Antibody mutations against a Xanthomonas integrase SAM-like domain protein

The target is an integrase SAM-like N-terminal domain-containing protein from Xanthomonas: MTLSALIDRYVKDLGKFRPMSATRGNLKRCEESLGEREVTTLTGQDILTHIGQRKAGPATVTIELGFLDEVLAAGRSLWSMTIPDVATATRPVLRRAGAIAKPVSATGGRRRRSWTT

The starting antibody Fv, numbered sequentially along each of VH and VL, is: VH: QVQLVQSGAEVKKPGSSVKVSCKASGDSIGDYIFSWVRQAPGQGLEWMGGIATKLGMINYAPKFQDTVTITADKSTNTVYMEMRSLRSEDTAVYYCASRELAEIDDKLRSPWGQGTLVTVSS VL: QSALTQPASVSGSPGQSITISCTGTSSDVLGDDFVSWYQQHPGKAPKLMIFDASKRPSGVSNRFSGSKSGNTASLTISGLQVEDEADYYCSSMAESDSPEVFGGGTKLTVL

Folding the sequences together gives this model.
Amino acid sequence: MTLSALIDRYVKDLGKFRPMSATRGNLKRCEESLGEREVTTLTGQDILTHIGQRKAGPATVTIELGFLDEVLAAGRSLWSMTIPDVATATRPVLRRAGAIAKPVSATGGRRRRSWTT
Amino acid sequence: QVQLVQSGAEVKKPGSSVKVSCKASGDSIGDYIFSWVRQAPGQGLEWMGGIATKLGMINYAPKFQDTVTITADKSTNTVYMEMRSLRSEDTAVYYCASRELAEIDDKLRSPWGQGTLVTVSS
Amino acid sequence: QSALTQPASVSGSPGQSITISCTGTSSDVLGDDFVSWYQQHPGKAPKLMIFDASKRPSGVSNRFSGSKSGNTASLTISGLQVEDEADYYCSSMAESDSPEVFGGGTKLTVL
């Protein structure tokens, strides 16, 4: 299954929990870069290369990586796919490089709908 | 296949709360999306909200966001809907509906509970 | 709140084919193939008949078919039978806000 196909399934099956337009909009650039990749073969280097070519500020990259992480997590948890946890694995490197923002305070920031696990 | 059995009918006064249960058997609630849908007498279906327990995802229709809480208990394999500040126009049959998350060709399963009548009158 | 319009009633004779329409009132509803159709007999829970515009769940007769063209989804019942007399609802998601919405329902009468 390609990353594009996984995104489509995520939107179709979970769209009542996350706005479809927000998911598609925030994953547009990942899809243009990595959409044809088989999700089981994604590497941390693929994420680093994509982010290195992405000309956006740290807050935007942080949001986009969060959406990608949710889609990949759904593939692993709901559909039993063997998908490497590449988004989580690359965050420390990206944060040290200043490519993603530090987390905002939960009491002072806007958040997506919460995770309960 | 999952089977859904809901709690029994309730009669409530305006301003009170109700909590309806939806007990699943045959499969784990983690393998399904659950929705709560109500139907006032002689009226159509109205989506209230839903839960995907395995991912911790919950959403509500805007009309219900301030008065409805949807929860799940994995240990009893049960989904709940609590509605607060009941009014007479909240008299309806309340359904729990499920949709299987498994990737199976055209074999999607979507069982519904039998419905729970909640009557709100003074 | 309902962004989906259905006719209030349709009727047919046994053996005929009938079609029930479901039209989005704006382009952000029914822009995708995320439309479902439900059958509800009196006093009973709804039953999923069609999902993804045209797919049938296991155990649903092939007399039930669905299609979508532009902003209108259609449920077609061929070889109409007396037990098909029920209420029928379409449902979909809005692209921008994503709560599930139901159409107002269509009462099917079989002569």

All structures and outcomes here come from computer predictions rather than experiments.

What happens with VH T53M, G56T and N59W? T53 has no steady contact and G56 only grazes target T116, while N59 touches target K16 and F17 and hydrogen-bonds to the K16 backbone. The modelled interface deteriorates, so the starting sequence remains the working design. The variant cannot be placed reliably. Tryptophan may be too bulky to replace the asparagine, though any of the three mutations could be responsible.

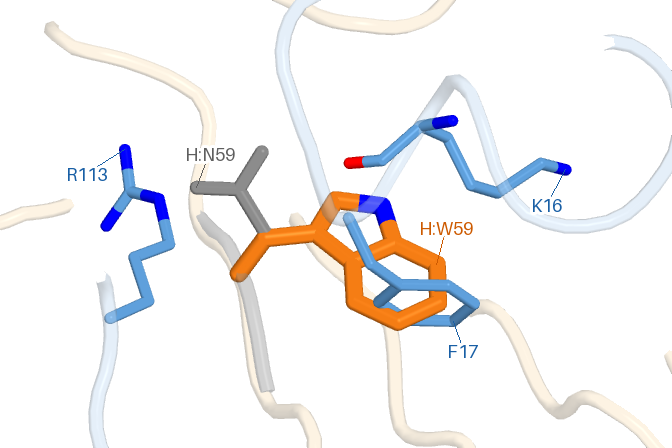
VH N59W overlaid on the earlier pose near target K16, F17 and R113, with the old side chain gray, the new one orange and target residues blue. Dashes in these pictures mark polar contacts in a single prediction; the description keeps to bonds found in a majority of the models.

What does VL S98P do to a serine resting against target K16? The modelled interaction gets stronger, and the mutation is kept. The proline has no steady contact itself, but neighbouring VL P99 now meets K16, and VL E95 rearranges its hydrogen bonds with target S21. Proline restricts the backbone, so it may help by shaping this loop, CDR-L3.

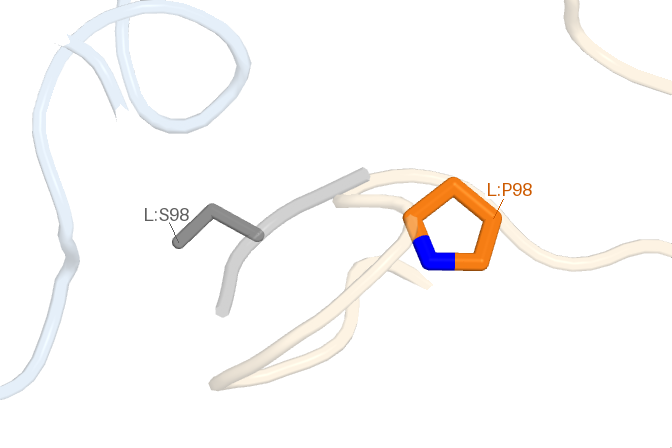
VL S98P, with the old binder overlaid on the new pose.

How do VL E95Y and P99V fare? E95 touches target M20 and hydrogen-bonds to S21, and P99 lies against target K16. The pair is expected to enhance affinity and joins the working design. Y95 rests on M20 and S21 and forms backbone hydrogen bonds with both, while V99 only brushes target G15. VL P98 now reaches target K16 and F17, and VH S35 hydrogen-bonds to K16. An aromatic ring plausibly suits the greasy methionine, but the credit cannot be divided.

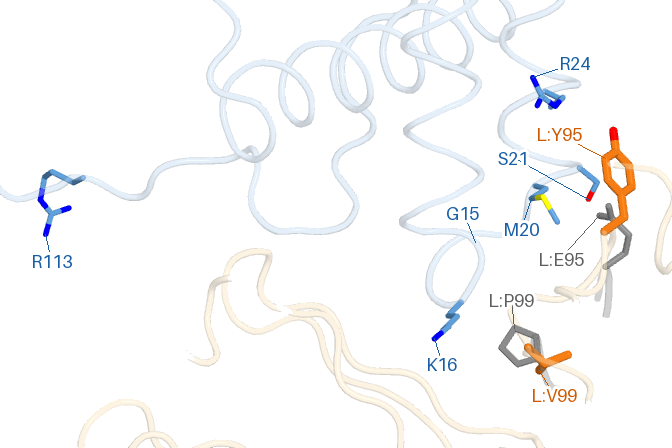
VL E95Y and P99V with target G15, K16, M20, S21, R24 and R113.

What follows from VH A102R with VL E100V? A102 skims target R9 and W79, whereas E100 lies against target K16 and forms a salt bridge with it. The modelled interaction gets weaker, and neither mutation is retained. The antibody adopts a different pose, with the R102 backbone bonded to target R96 and V100 making no lasting contact. Removing the lysine's charge partner may have loosened the original arrangement.

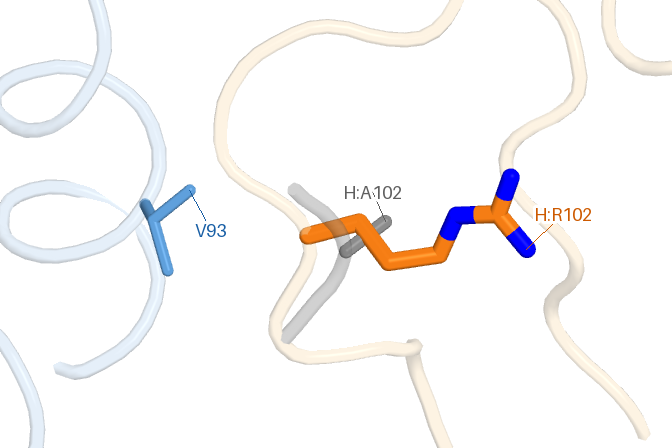
VH A102R near target V93, with the old binder overlaid on the new pose.

And if VH A102R comes with VL M93L? The alanine again skims target R9 and W79, and M93 touches target K12, G15, K16 and M20. The modelled interface improves, and both mutations carry forward. R102 remains on the fringe, L93 keeps the methionine's partners except M20, and VL Y95 loses a hydrogen bond to target S21. These contacts do not explain the gain. Arginine is evidently tolerated here, which points toward E100V as the problem in the previous step.

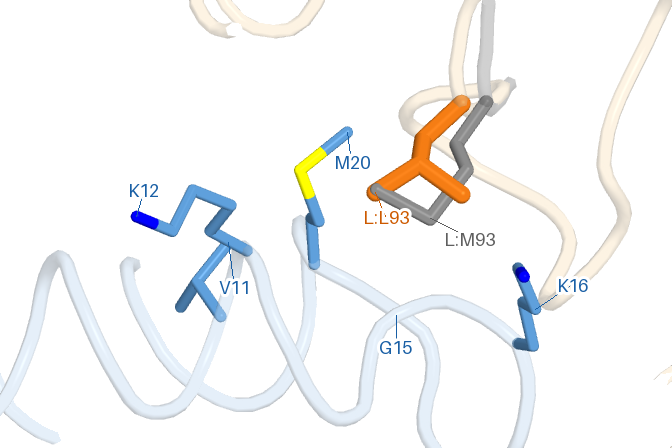
VL M93L among target V11, K12, G15, K16 and M20.

What is the effect of VH R99E and E103Q? R99 forms a salt bridge with target D13 but sits near the like charge of K12, and E103 hydrogen-bonds through its backbone to target R9. The pair is expected to reduce affinity greatly and is discarded. No dependable pose emerges. Glutamate at VH 99 might repel D13, and glutamine removes a negative charge near R9, but the two effects are not separated.

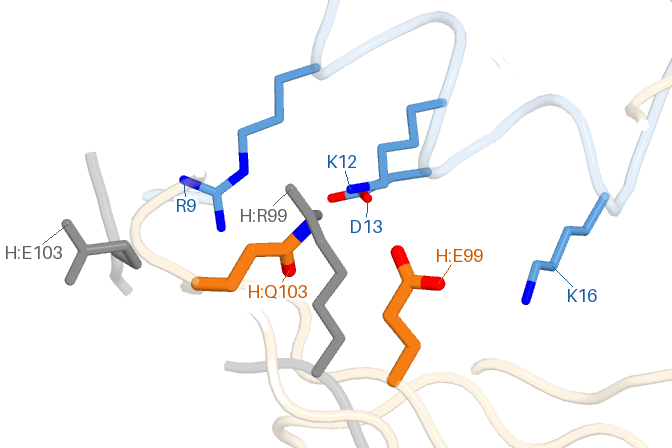
VH R99E and E103Q with target R9, K12, D13 and K16.

What comes of VH R102A with VL D52Y and Y95N? R102 grazes target R9 and W79, D52 makes a salt bridge with target K12, and Y95 lies on and hydrogen-bonds to target M20 and S21. The modelled interaction weakens, so the working design stands. The pose shifts, taking A102 to target G44, Y52 to target T88 and N95 to target P103, while VL F34 leaves target V11 and M20. Giving up a charge pair and an aromatic contact together probably undermines the original fit.

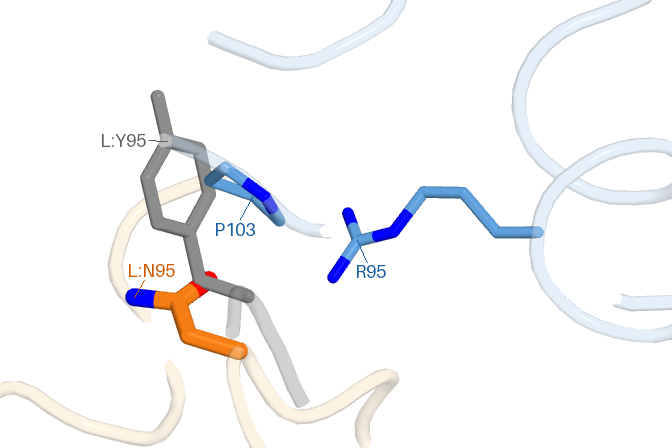
VL Y95N near target R95 and P103, with the old binder overlaid on the new pose.

How does the design respond to VH R99K with VL A94G and S96T? R99 pairs with target D13, close to K12. A94 only brushes target M20, as S96 does P19 and S21. The modelled interface improves, and all three enter the working design. K99 has no steady contact, so both the salt bridge and the like-charge encounter disappear, while G94 and T96 remain peripheral. VH L55 gains target A74, VH L101 gains D13, and VL L93 trades target K12 and G15 for M20. Relieved repulsion or resettled packing could explain the gain. Either way, the D13 salt bridge appears dispensable.

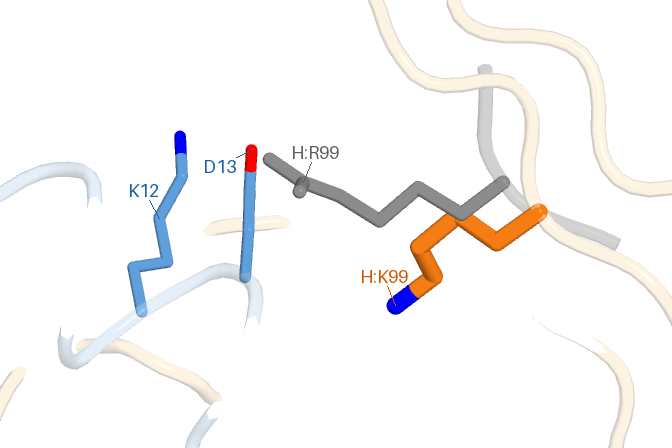
VH R99K beside target K12 and D13.

What about VL D32L and P98T? D32 makes only glancing contact with target M20, while P98 by now lies along target F17, R18 and P19. The modelled interaction gets much weaker, and the pair is dropped. L32 finds no steady partner, and VH L101 loses target D13. Yet T98 keeps the proline's contacts and adds K16, so contacts alone explain little. Lost loop rigidity or an exposed leucine may be the cost.

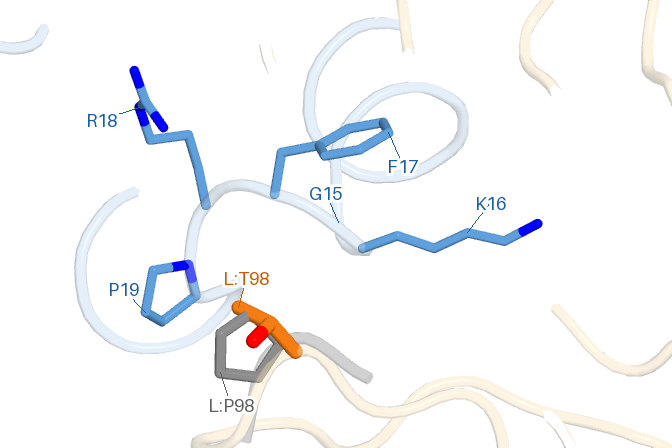
VL P98T with target G15, K16, F17, R18 and P19.

What does VL F34D change, given that the ring touches target V11, K12 and M20? Expected affinity stays about the same, and the working design keeps its phenylalanine. D34 touches only M20. VL D52 loses its salt bridge with K12, and VL D32 meets M20 but approaches the like charge of target D8. VH K54 gains a hydrogen bond to the target S77 backbone. Gains may offset losses, and the ring does not seem essential.

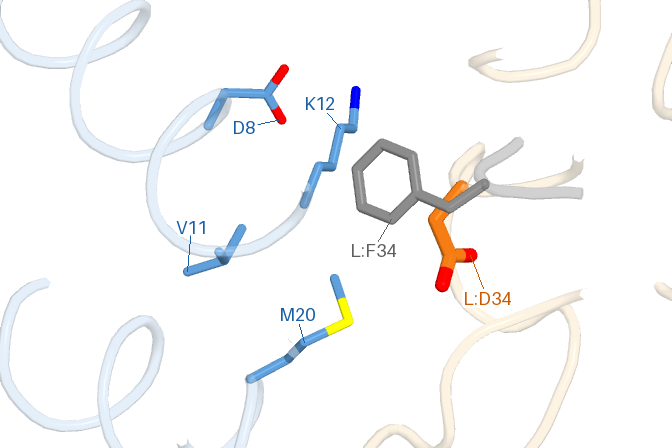
VL F34D with target D8, V11, K12 and M20.

Where do VH L55F and VL D32E lead? L55 sits against target A74 and L78, and D32 grazes target M20. The modelled interface is essentially unchanged, and neither mutation is adopted. F55 also reaches target L14 and S77, while the longer E32 rests on M20 and forms a salt bridge with target R24. The added contacts bring no predicted benefit, perhaps because burying a charge and fitting a larger ring have costs of their own.

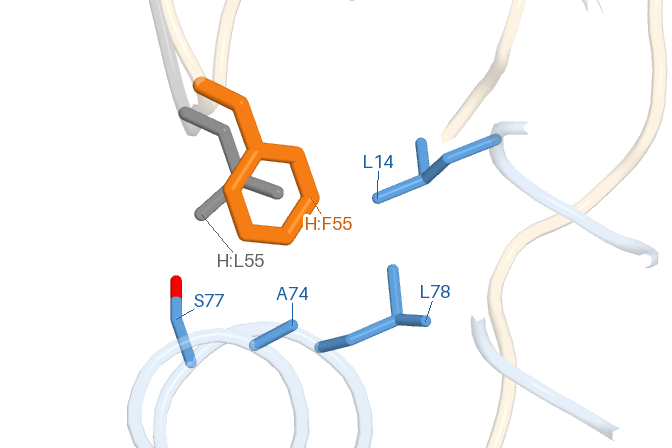
VH L55F with target L14, A74, S77 and L78.

What results from VH S35R and VL Y95A? S35 hydrogen-bonds to target K16, and Y95 holds target M20 and S21 through packing and backbone bonds. The modelled interface deteriorates sharply, and the mutations are set aside. The binding pose becomes uncertain. Arginine could crowd and repel K16, while alanine removes the ring beside M20, and either might suffice.

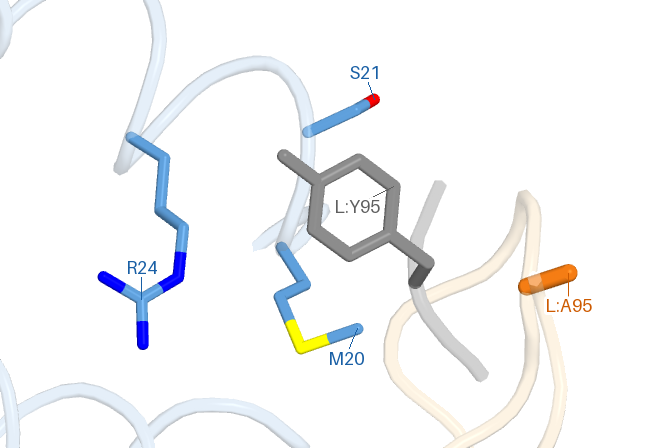
VL Y95A with target M20, S21 and R24.

How does the combination of VL F34Y, Y95N and E100V perform? F34 touches target V11, K12 and M20, Y95 lies against target M20 and S21, and E100 pairs with target K16. This step is expected to reduce affinity substantially, so the working design stays. In a shifted pose, Y34 retains only K12, N95 makes backbone bonds without the packing, and V100 touches K16 with no salt bridge. Backbone bonds seem unable to make up for the combined side-chain losses.

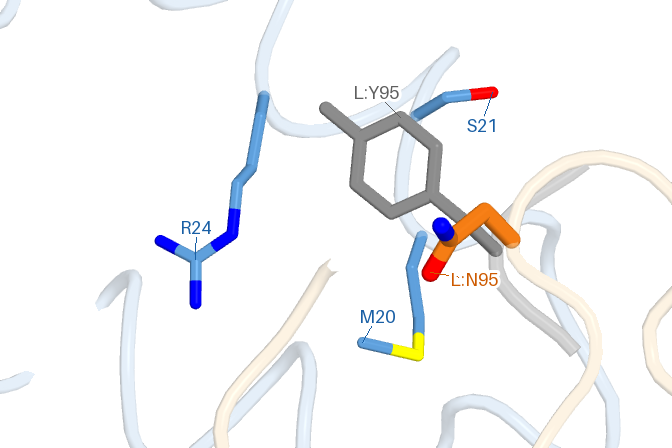
VL Y95N with target M20, S21 and R24.

What does VL P98I do on its own, replacing the proline along target F17, R18 and P19? The modelled interaction gets far weaker, and the proline stays. The prediction settles on no trustworthy pose. Isoleucine is also nonpolar, so the likely requirement is proline's compact shape or its constraint on the backbone.

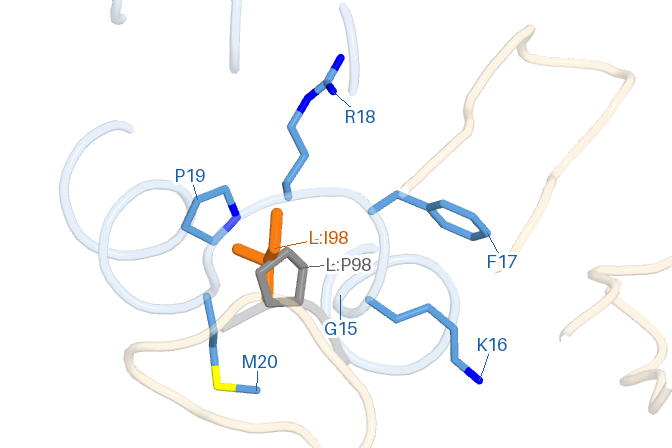
VL P98I with target G15, K16, F17, R18, P19 and M20.

What happens when VL D52I accompanies P98F? D52 forms the salt bridge with target K12, and P98 lines target F17, R18 and P19. The modelled interface deteriorates severely, and neither mutation carries forward. The complex cannot be modelled with confidence. This fits the other replacements of P98, though losing the aspartate may contribute.

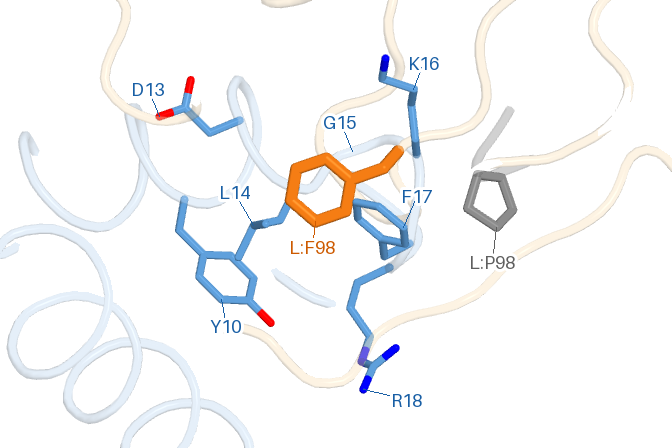
VL P98F overlaid on the earlier pose, with target Y10, D13, L14, G15, K16, F17 and R18.

The best design overall carries VH R99K and A102R with VL M93L, A94G, E95Y, S96T, S98P and P99V. Its modelled interaction is far stronger than the starting design's, with moderate confidence in the interface. Its sequence is: VH: QVQLVQSGAEVKKPGSSVKVSCKASGDSIGDYIFSWVRQAPGQGLEWMGGIATKLGMINYAPKFQDTVTITADKSTNTVYMEMRSLRSEDTAVYYCASKELREIDDKLRSPWGQGTLVTVSS VL: QSALTQPASVSGSPGQSITISCTGTSSDVLGDDFVSWYQQHPGKAPKLMIFDASKRPSGVSNRFSGSKSGNTASLTISGLQVEDEADYYCSSLGYTDPVEVFGGGTKLTVL

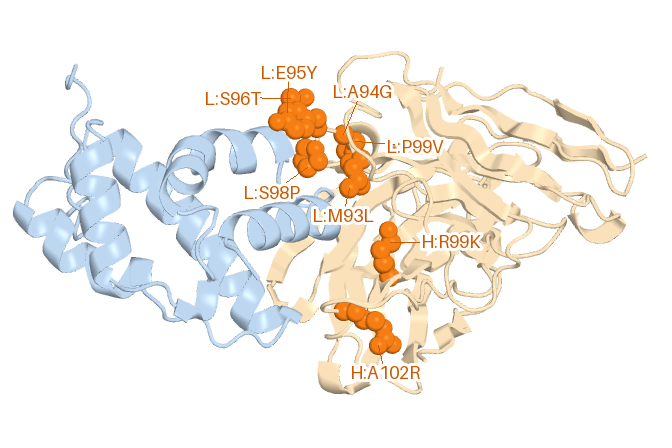
The whole final complex, with the target pale blue, the binder pale orange and side chains that differ from the start as orange spheres.

So what does this target want from a binder? The predictions favor a close fit around target K16 through S21. K16 takes a negative partner at VL E100, hydrogen bonds from the small polar VH S35 and N59, and packing from VH W47 and VL L93. Target F17 meets nonpolar VH I33, A52 and M57. Proline at VL 98 has the clearest support, since single mutations show both its benefit and the cost of replacing it. Tyrosine at VL 95 appears to suit target M20 and S21, though it is never changed alone.

Further out, the favored design places VH L55 and L101 against target L78 and VL D52 opposite target K12, while VL 34 tolerates phenylalanine or aspartate. The predictions argue against replacing VL P98 and, less certainly because the mutations come in groups, against removing the VL Y95 ring or the VL E100 charge, crowding K16 with large residues, or putting an acid at VH 99 near target D13. Extra contacts alone do not assure a stronger predicted interaction.